# An antibody Fv against a cyanobacterial helix-turn-helix protein

The target is a helix-turn-helix domain-containing protein from Chroococcales. Its site spans helices, their adjoining loops and a little strand surface.

Target sequence: MPKSLTTSEPNILRPEDFDPPLKRKEPSLPGYWTLKEIATELNISFRRVGYDITGYPQKNIEPSLKAFKVGPIFLVSDENALEYIKRYRERKKS

Starting Fv: VH: EVKLLESGPGLVQPSQTLSLTCTVSGFSSTIYEDSWVRQPPGKGLEWIAAILDDDFTDYNSALKSRLSINRDTSKSQVFLKMNSLQTEDTAIYFCTRFDELDKYSYWGPGTMVTVSS VL: DIQMTQSPPSLSASLGDKVTITCQASQDVNNRVAWYQQKPGKAPRQLIRYASDLTLGTPSRFSGSGSGRDFSFSISNVASEDIASYYCLQDFLAYTFGAGTKLEIK

Predicted complex (target, then binder):
């Protein structure tokens, strides 16, 4: 169930704070989101999320999503992923 | 079964505009990318355009000023427009769709475009 | 733009040979390299994705390896149906094909 407006813990987003609710039921790795999980939440390509991690200078996209690289996989902390999802949803509404 | 099919004019004259349509059937995934790739006779493959989301398109930098890629999801169609055709634009043009969930790339059979006066 | 330098441009092999084709990216592309087979007059077919992952229906005698900038594609036990051109593709930033390698069987 999403929370709409107020929490007792300022500046920290939690999965239950989202409206509409997040689709992810179980994380692949607790504490983190994969590119696939983020892309699925936003219904956009993995590549589009990847550009926000690496940047794409020719399209004037600067890195804006911090990730850790483990081999070929990018992992995004819960905090950064939830902020990114919220930011992306708000941008699409404008 | 997923199928892609290109359609286009075949023979066109220099300076004209090329319009190609790719029709996709049997596809059910929701996260995918569409691209156009061309191959001049006897030469290698050249990627020319991609469309990821409605608002995100990507073009081969050498061709960018002459290209437009669009998509109509309600008709399951992808379009390519190329202005100011030259004879070196003669090629087989393929559409391709990459399915992020299946991790598989589907291709049409290609359509030949000959640019000649 | 990311360049993909593919070598060799052509290869001649006997049936049963092992052949290797390489691609070098002009910058780090992680594991975002695919390998395509194209038989004369046909559309390309993706054989390998993410540098080493065989696609559905790709025989196990095909293999790929590499990461970063240096990538290899190999065919073990080359067969007559392997007569084709082979292309690497990076899709890390935009899309760039290598120039291709034509495989012939002598």
């Amino acid at each position: 169930m999403p929370k709409s407006l107020t929490t007792s813990e300022p500046n920290i987003l939690r999965p239950e704070d989202f409206d509409p609710p997040l689709k992810r039921k179980e994380p692949s790795l607790p504490g983190y989101w994969t590119l696939k999980e983020i892309a699925t939440e936003l219904n956009i390509s993995f590549r589009r999320v990847g550009y926000d991690i690496t940047g794409y200078p020719q399209k004037n996209i600067e890195p804006s999503l911090k990730a850790f690289k483990v081999g070929p996989i990018f992992l995004v902390s819960d905090e950064n992923a939830l902020e990114y999802i919220k930011r992306y949803r708000e941008r699409k509404k404008s | 079964e997923v199928k892609l099919l290109e359609s286009g004019p075949g023979l066109v004259q220099p300076s004209q505009t090329l319009s190609l349509t790719c029709t996709v059937s049997g596809f059910s995934s929701t996260i995918y990318e569409d691209s156009w790739v061309r191959q001049p006779p006897g030469k290698g493959l050249e990627w020319i355009a991609a469309i990821l989301d409605d608002d995100f398109t990507d073009y081969n930098s050498a061709l960018k000023s002459r290209l437009s890629i669009n998509r109509d999801t309600s008709k399951s169609q992808v379009f390519l427009k190329m202005n100011s055709l030259q004879t070196e634009d003669t090629a087989i043009y393929f559409c391709t769709r990459f399915d992020e969930l299946d991790k598989y790339s589907y291709w049409g059979p290609g359509t030949m475009v000959t640019v000649s006066s | 733009d990311i360049q993909m330098t593919q070598s060799p441009p052509s290869l001649s092999a006997s049936l049963g040979d092992k052949v290797t084709i390489t691609c070098q990216a002009s910058q780090d592309v992680n594991n975002r390299v695919a390998w395509y087979q194209q038989k004369p007059g046909k559309a390309p077919r993706q054989l390998i994705r993410y540098a080493s992952d065989l696609t559905l229906g790709t025989p196990s005698r095909f293999s790929g390896s590499g990461s970063g900038r240096d990538f290899s594609f190999s065919i073990s036990n080359v067969a007559s149906e392997d007569i084709a051109s082979y292309y690497c593709l990076q899709d890390f930033l935009a899309y760039t094909f290598g120039a291709g390698t034509k495989l012939e069987i002598k």

All structures and binding effects here are model predictions, and experiments might show something different. Numbering is sequential along each chain and follows no antibody scheme. Binder residues are marked heavy or light, and unmarked residues belong to the target.

## CDR-H1 and the light-chain loops

The first variant was heavy I31->L in CDR-H1, where the isoleucine grazed A39, T40 and N43 through S45. It is worth a look because it impaired predicted binding relative to the start. Leucine settled against N43 and I44, and CDR-H2 gained hydrogen bonds, but heavy F56 lost contact with target Y56. The contacts offered no clear explanation.

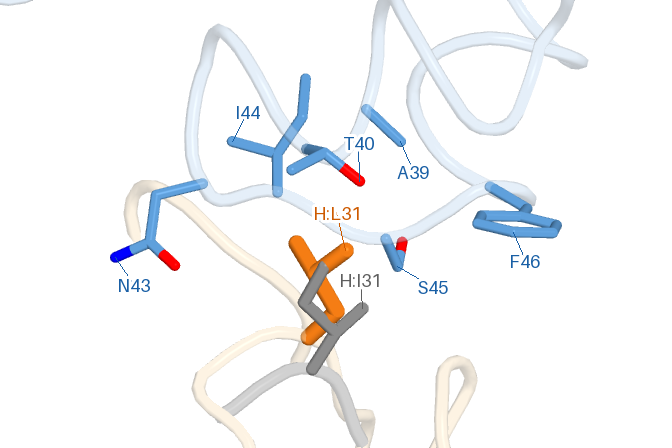
Heavy I31->L near T40, N43 and I44, with the old side chain gray, the new one orange and target residues blue. Throughout, dashed lines are the polar contacts of just the one model drawn; only those that persist from model to model count as bonds in the text.

Light F92->N replaced a CDR-L3 ring that rested on T54. Following this replacement, the complex showed essentially unchanged predicted binding. Asparagine only brushed R47 and Y51, suggesting that the T54 contact contributed little. The start remained the running best.

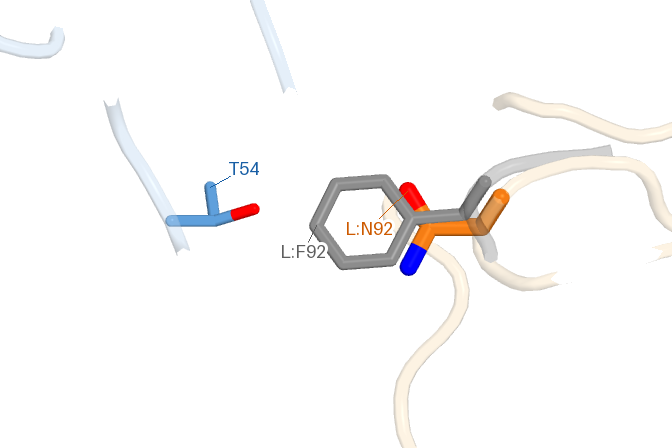
Light F92->N beside target T54.

Light D28->E + light Y95->W changed a CDR-L1 aspartate that scarcely reached K69 and a CDR-L3 tyrosine that lay against R47 and hydrogen-bonded to it. The short version: likely worse binding. Glutamate gained a salt bridge to K69, while tryptophan kept the R47 packing without the hydrogen bond. Losing the hydroxyl may have mattered, though neither replacement was tested alone.

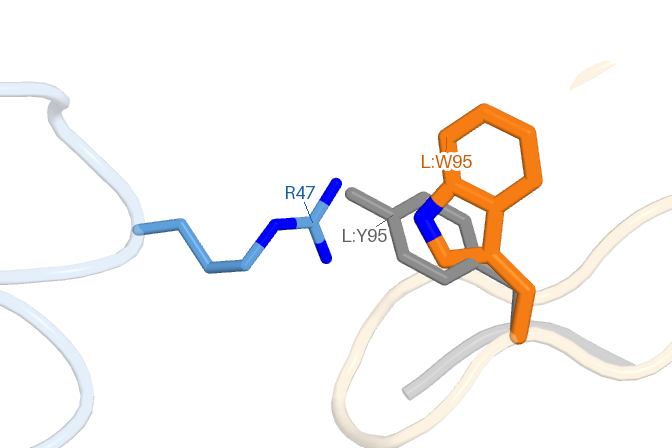
Light Y95->W beside target R47.

## CDR-H3 at F46

Heavy E100->M removed the charge from a glutamate lying against F46. The prediction was a binder far less potent than the running best. No reliable pose emerged, so there were no new contacts to interpret. The position may need a polar or acidic group despite its aromatic neighbour.

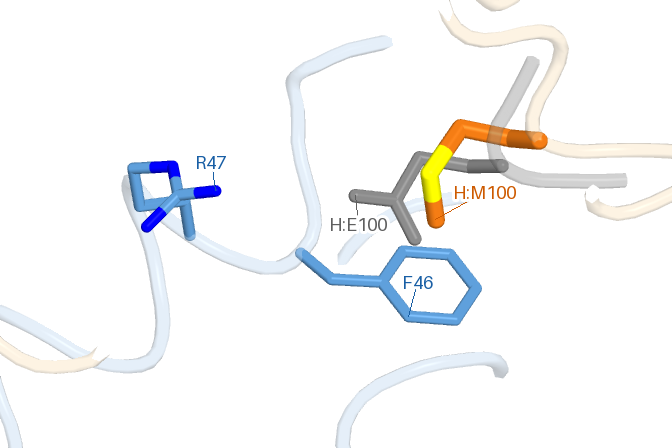
Heavy E100->M laid onto the earlier design's pose, with target F46 and R47.

Heavy E100->L + light Y95->N revisited the glutamate on F46 and the tyrosine on R47. The verdict on this target: probable impairment. Leucine lay against S45 instead, and the short asparagine hardly reached R47. Losing either the acid or the phenol could have been responsible.

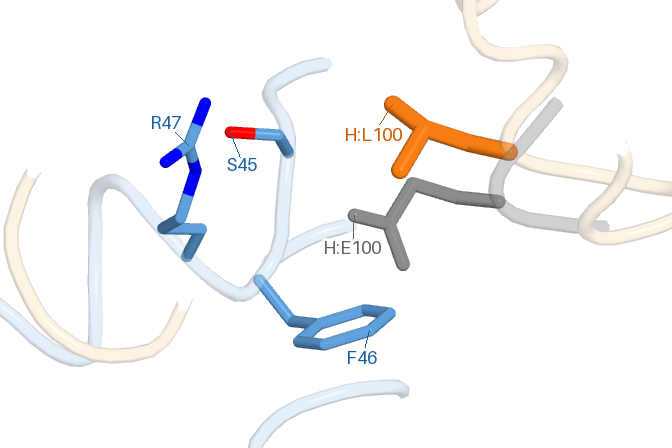
Heavy E100->L with target S45, F46 and R47.

## CDR-H2 and the CDR-L1 edge

Heavy L52->D + heavy F56->Y altered a leucine touching R47 and a ring nestled among target R48, Y51, Y56, K59 and I61. Given this pair, the binder was expected to bind far worse. It could not be placed with confidence. Burying a carboxylate or crowding a hydroxyl into that pocket were both plausible costs.

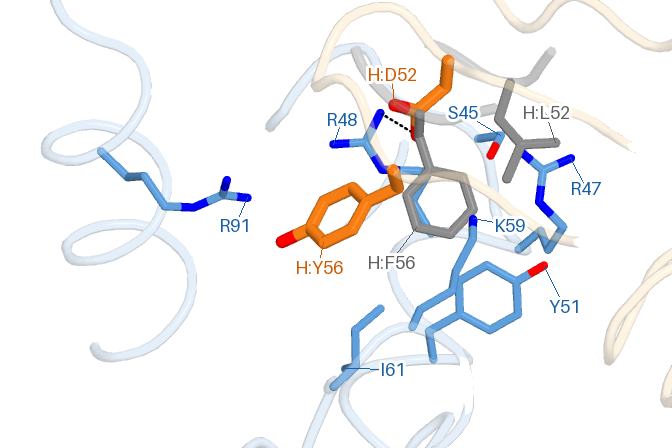
Heavy L52->D + heavy F56->Y among target R47, R48, Y51, K59 and I61.

In heavy T57->R + light N30->Q, the original threonine bonded to K59 through its backbone, and the asparagine lay on P72 and hydrogen-bonded to the main chain there. The pair deserves a look because it weakened modelled binding. Arginine kept the backbone bond, but glutamine left P72 and merely skimmed K69 and F74. That loss, or extra positive charge near K59, may have hurt.

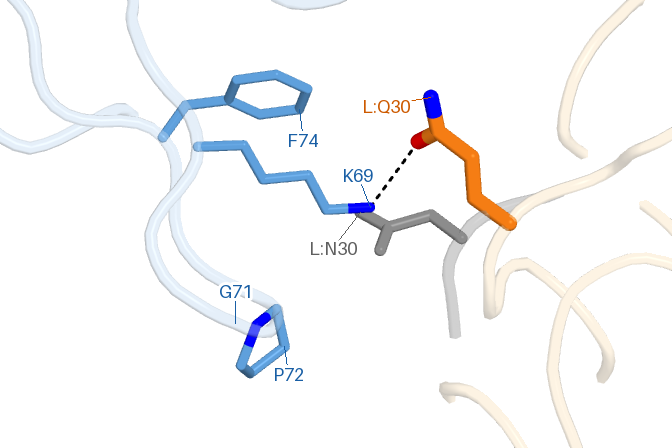
Light N30->Q with target K69, G71, P72 and F74.

Heavy D58->G + light N31->D replaced an aspartate that touched and hydrogen-bonded to target Y56, and an asparagine resting on P72. After these replacements, predicted binding fell sharply, and no dependable pose was found. Glycine has no side chain to hold Y56 and can loosen a loop, making it a plausible but unproven cause.

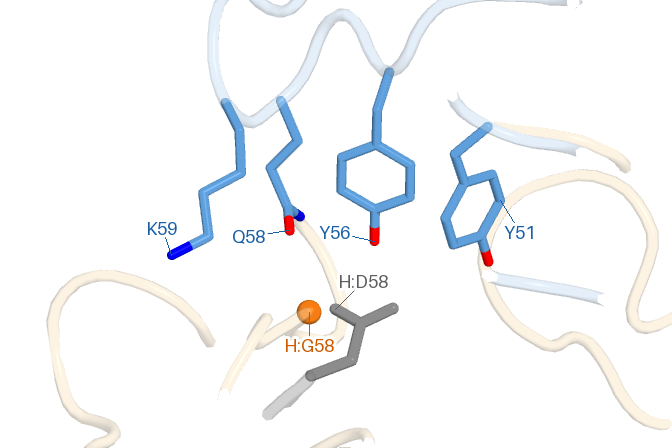
Heavy D58->G with target Y51, Y56, Q58 and K59.

Heavy D53->N exchanged an acid lying against I44 for its amide. In short: likely better binding, and this became the running best. Asparagine kept the I44 contact and hydrogen-bonded to the backbone of N43 and S45, while heavy L52 and heavy D54 gained packing. An amide can donate hydrogen bonds to backbone carbonyls, which a carboxylate cannot, and that probably suited this loop.

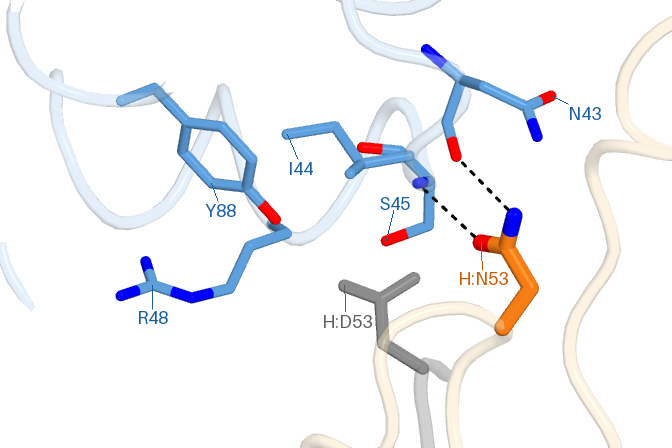
Heavy D53->N with target N43, I44 and S45.

## Around R47

Heavy E33->V + heavy T57->E changed a CDR-H1 salt-bridge partner of R47 and the threonine whose backbone held K59. The pair was predicted to leave the binder about as potent as the running best, and was not kept. Valine still touched R47, and the K59 bond survived. Light D91 also lost its salt bridge to R47, but new hydrogen bonds from heavy D58 and heavy E100 may have compensated.

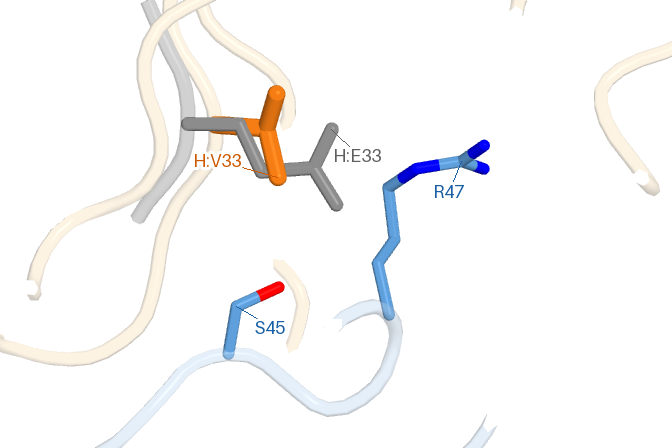
Heavy E33->V with target S45 and R47.

Heavy L52->F + light F92->P replaced the leucine now spanning S45, R47 and R48, and the ring on T54. On this target it was a probable wash, and the running best stood. Phenylalanine retained the R47 and R48 contacts, while proline only grazed R47 and Y51. Heavy position 52 seemed to tolerate a larger hydrophobe, and the T54 contact again looked dispensable.

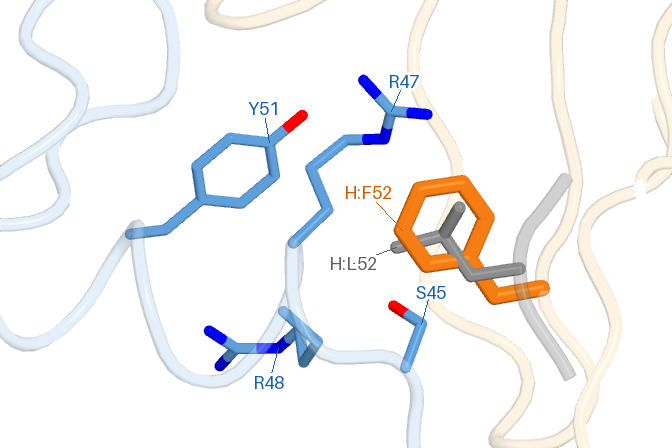
Heavy L52->F with target S45, R47, R48 and Y51.

Heavy L101->A + light R32->D trimmed a CDR-H3 leucine that brushed T40 and reversed a CDR-L1 positive charge close to R47. With these replacements, the binder was expected to bind better, and both were carried forward. Neither new side chain made a lasting target contact. Relief of repulsion with R47 is a reasonable inference, although the alanine's share could not be separated.

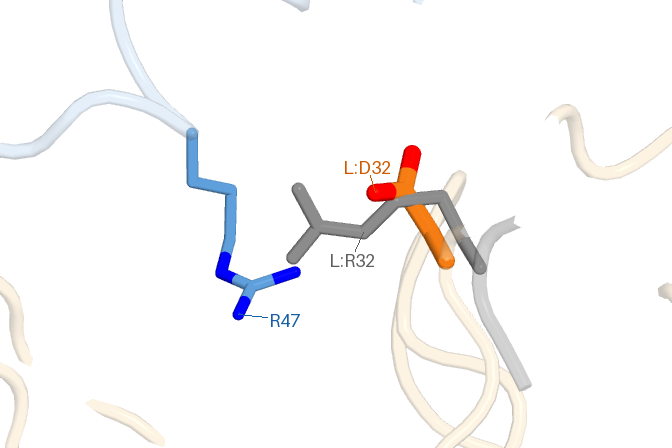
Light R32->D near target R47.

## The N43 to S45 loop and its flanks

Heavy I31->Y + light R49->Q changed the isoleucine, by now seated on N43 and I44, and a framework arginine also near R47. The pair merits attention because it impaired computed binding. Glutamine made no persistent contact. Tyrosine lay against T40, N43 and F46, and heavy N53 lost its bond to the N43 backbone. The bulky ring may have cost more than removing the charge gained.

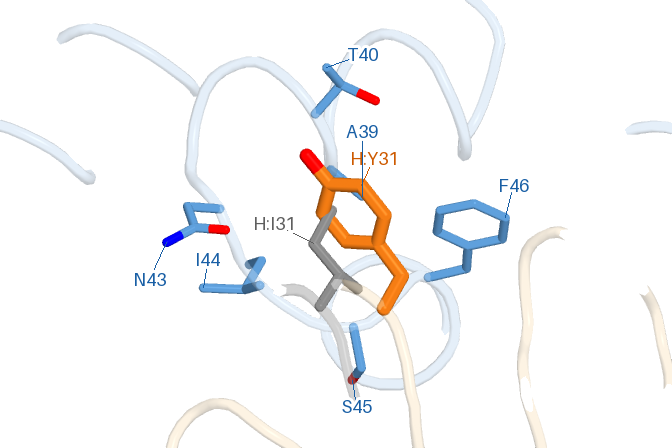
Heavy I31->Y with target T40, N43, I44 and F46.

Heavy I31->L + heavy F56->N replaced that same isoleucine and the ring held among R48, Y51, K59 and I61. Following the change, the complex showed greatly impaired predicted binding. Leucine touched N43 and F46, asparagine scarcely reached R48, and heavy D58 let go of target Y56. Emptying the aromatic pocket probably contributed, though the leucine had already been unfavourable alone.

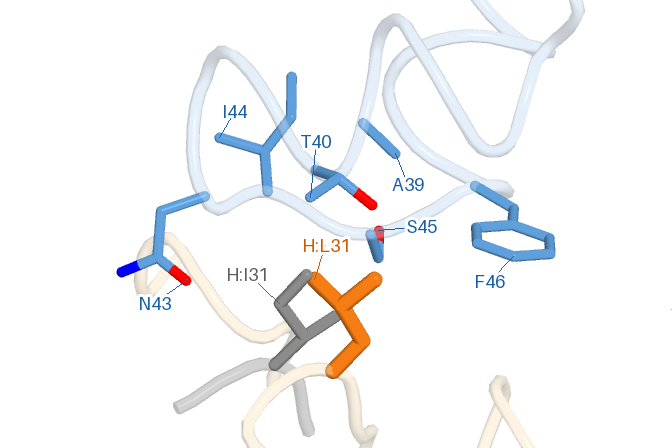
Heavy I31->L with target N43, I44 and F46.

Heavy D54->L + heavy D58->W put hydrophobes in place of the CDR-H2 aspartates that touched I44 and bonded to target Y56. The short version: likely far worse binding. The complex had no trustworthy pose. Both variants at heavy position 58 ended this way, suggesting a need for its aspartate, but each carried another replacement.

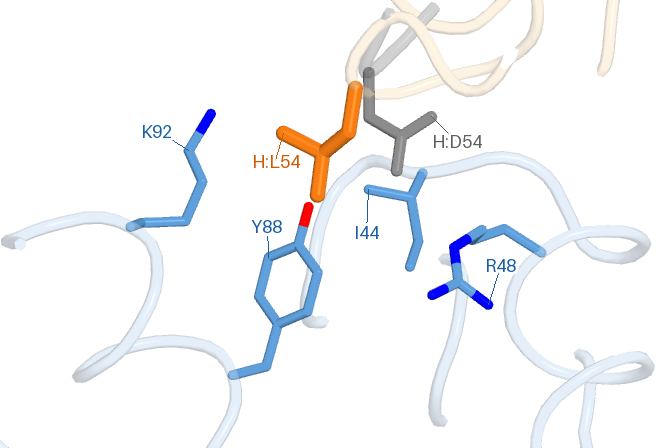
Heavy D54->L laid onto the earlier design's pose, with target I44, R48, Y88 and K92.

## The light-chain rim and CDR-H3

Light N31->Y enlarged the CDR-L1 residue resting on P72. The variant was modelled as about equally potent to the running best and was not retained. Tyrosine reached G71 as well as P72, while light A94 lost its backbone bond to Y51, so the changes may have cancelled.

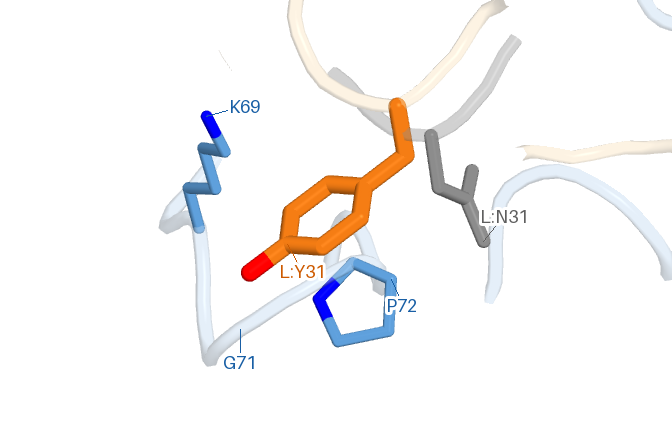
Light N31->Y with target K69, G71 and P72.

Heavy E100->D + light L93->Q shortened the acid on F46 and replaced a CDR-L3 leucine lying against target Y51 and Y56. The result on this target: probable improvement, and a new running best. Aspartate touched S45 and F46 and hydrogen-bonded to the F46 backbone. Glutamine stayed against Y56 and bonded to the G55 backbone. Either new bond could have helped.

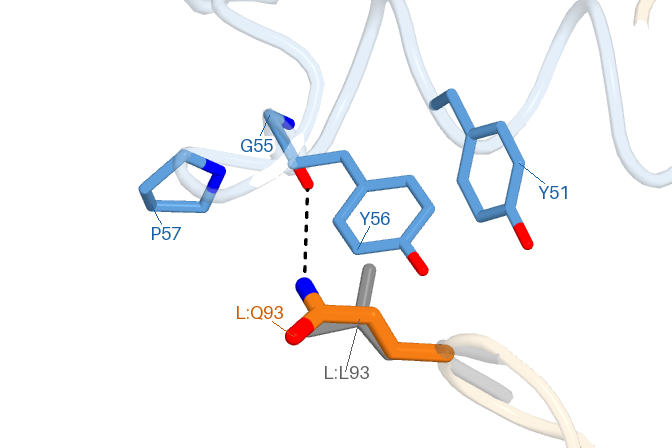
Light L93->Q with target Y51, G55, Y56 and P57.

## The whole interface

The overall best carried heavy D53->N + heavy E100->D + heavy L101->A + light R32->D + light L93->Q. It was predicted to bind far better than the start, with a confidently modelled interface.

Final Fv: VH: EVKLLESGPGLVQPSQTLSLTCTVSGFSSTIYEDSWVRQPPGKGLEWIAAILNDDFTDYNSALKSRLSINRDTSKSQVFLKMNSLQTEDTAIYFCTRFDDADKYSYWGPGTMVTVSS VL: DIQMTQSPPSLSASLGDKVTITCQASQDVNNDVAWYQQKPGKAPRQLIRYASDLTLGTPSRFSGSGSGRDFSFSISNVASEDIASYYCLQDFQAYTFGAGTKLEIK

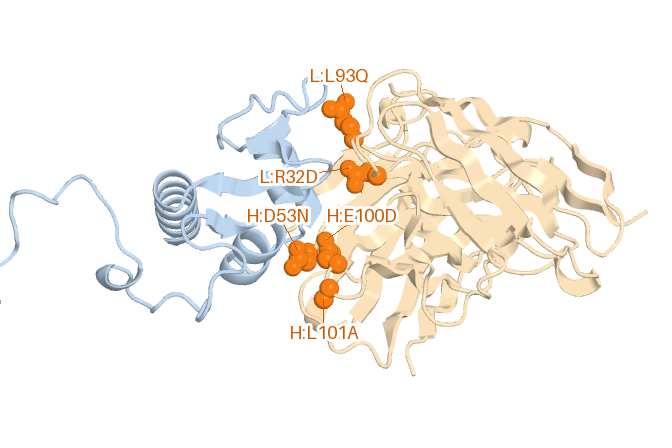
The final complex, with the target pale blue, the binder pale orange and side chains that differ from the start as orange spheres.

The predictions favoured polar side chains that reach the target's exposed backbone. The clearest case was asparagine at heavy 53, while aspartate at heavy 100 and glutamine at light 93 were supported as a pair. They also favoured keeping phenylalanine at heavy 56 in its pocket, aspartate at heavy 58 on target Y56, tyrosine at light 95 on R47 and asparagine at light 30 on P72, although that evidence came from paired replacements. An acid in place of arginine at light 32 appeared to suit the neighbourhood of R47, alongside alanine at heavy 101, whereas light 92 was permissive.

The predictions argued against hydrophobes at heavy 100 and leucine at heavy 31. Less directly, they disfavoured tyrosine at heavy 31, an acid in place of the hydrophobe at heavy 52, and the replacements tried at heavy 56 and heavy 58.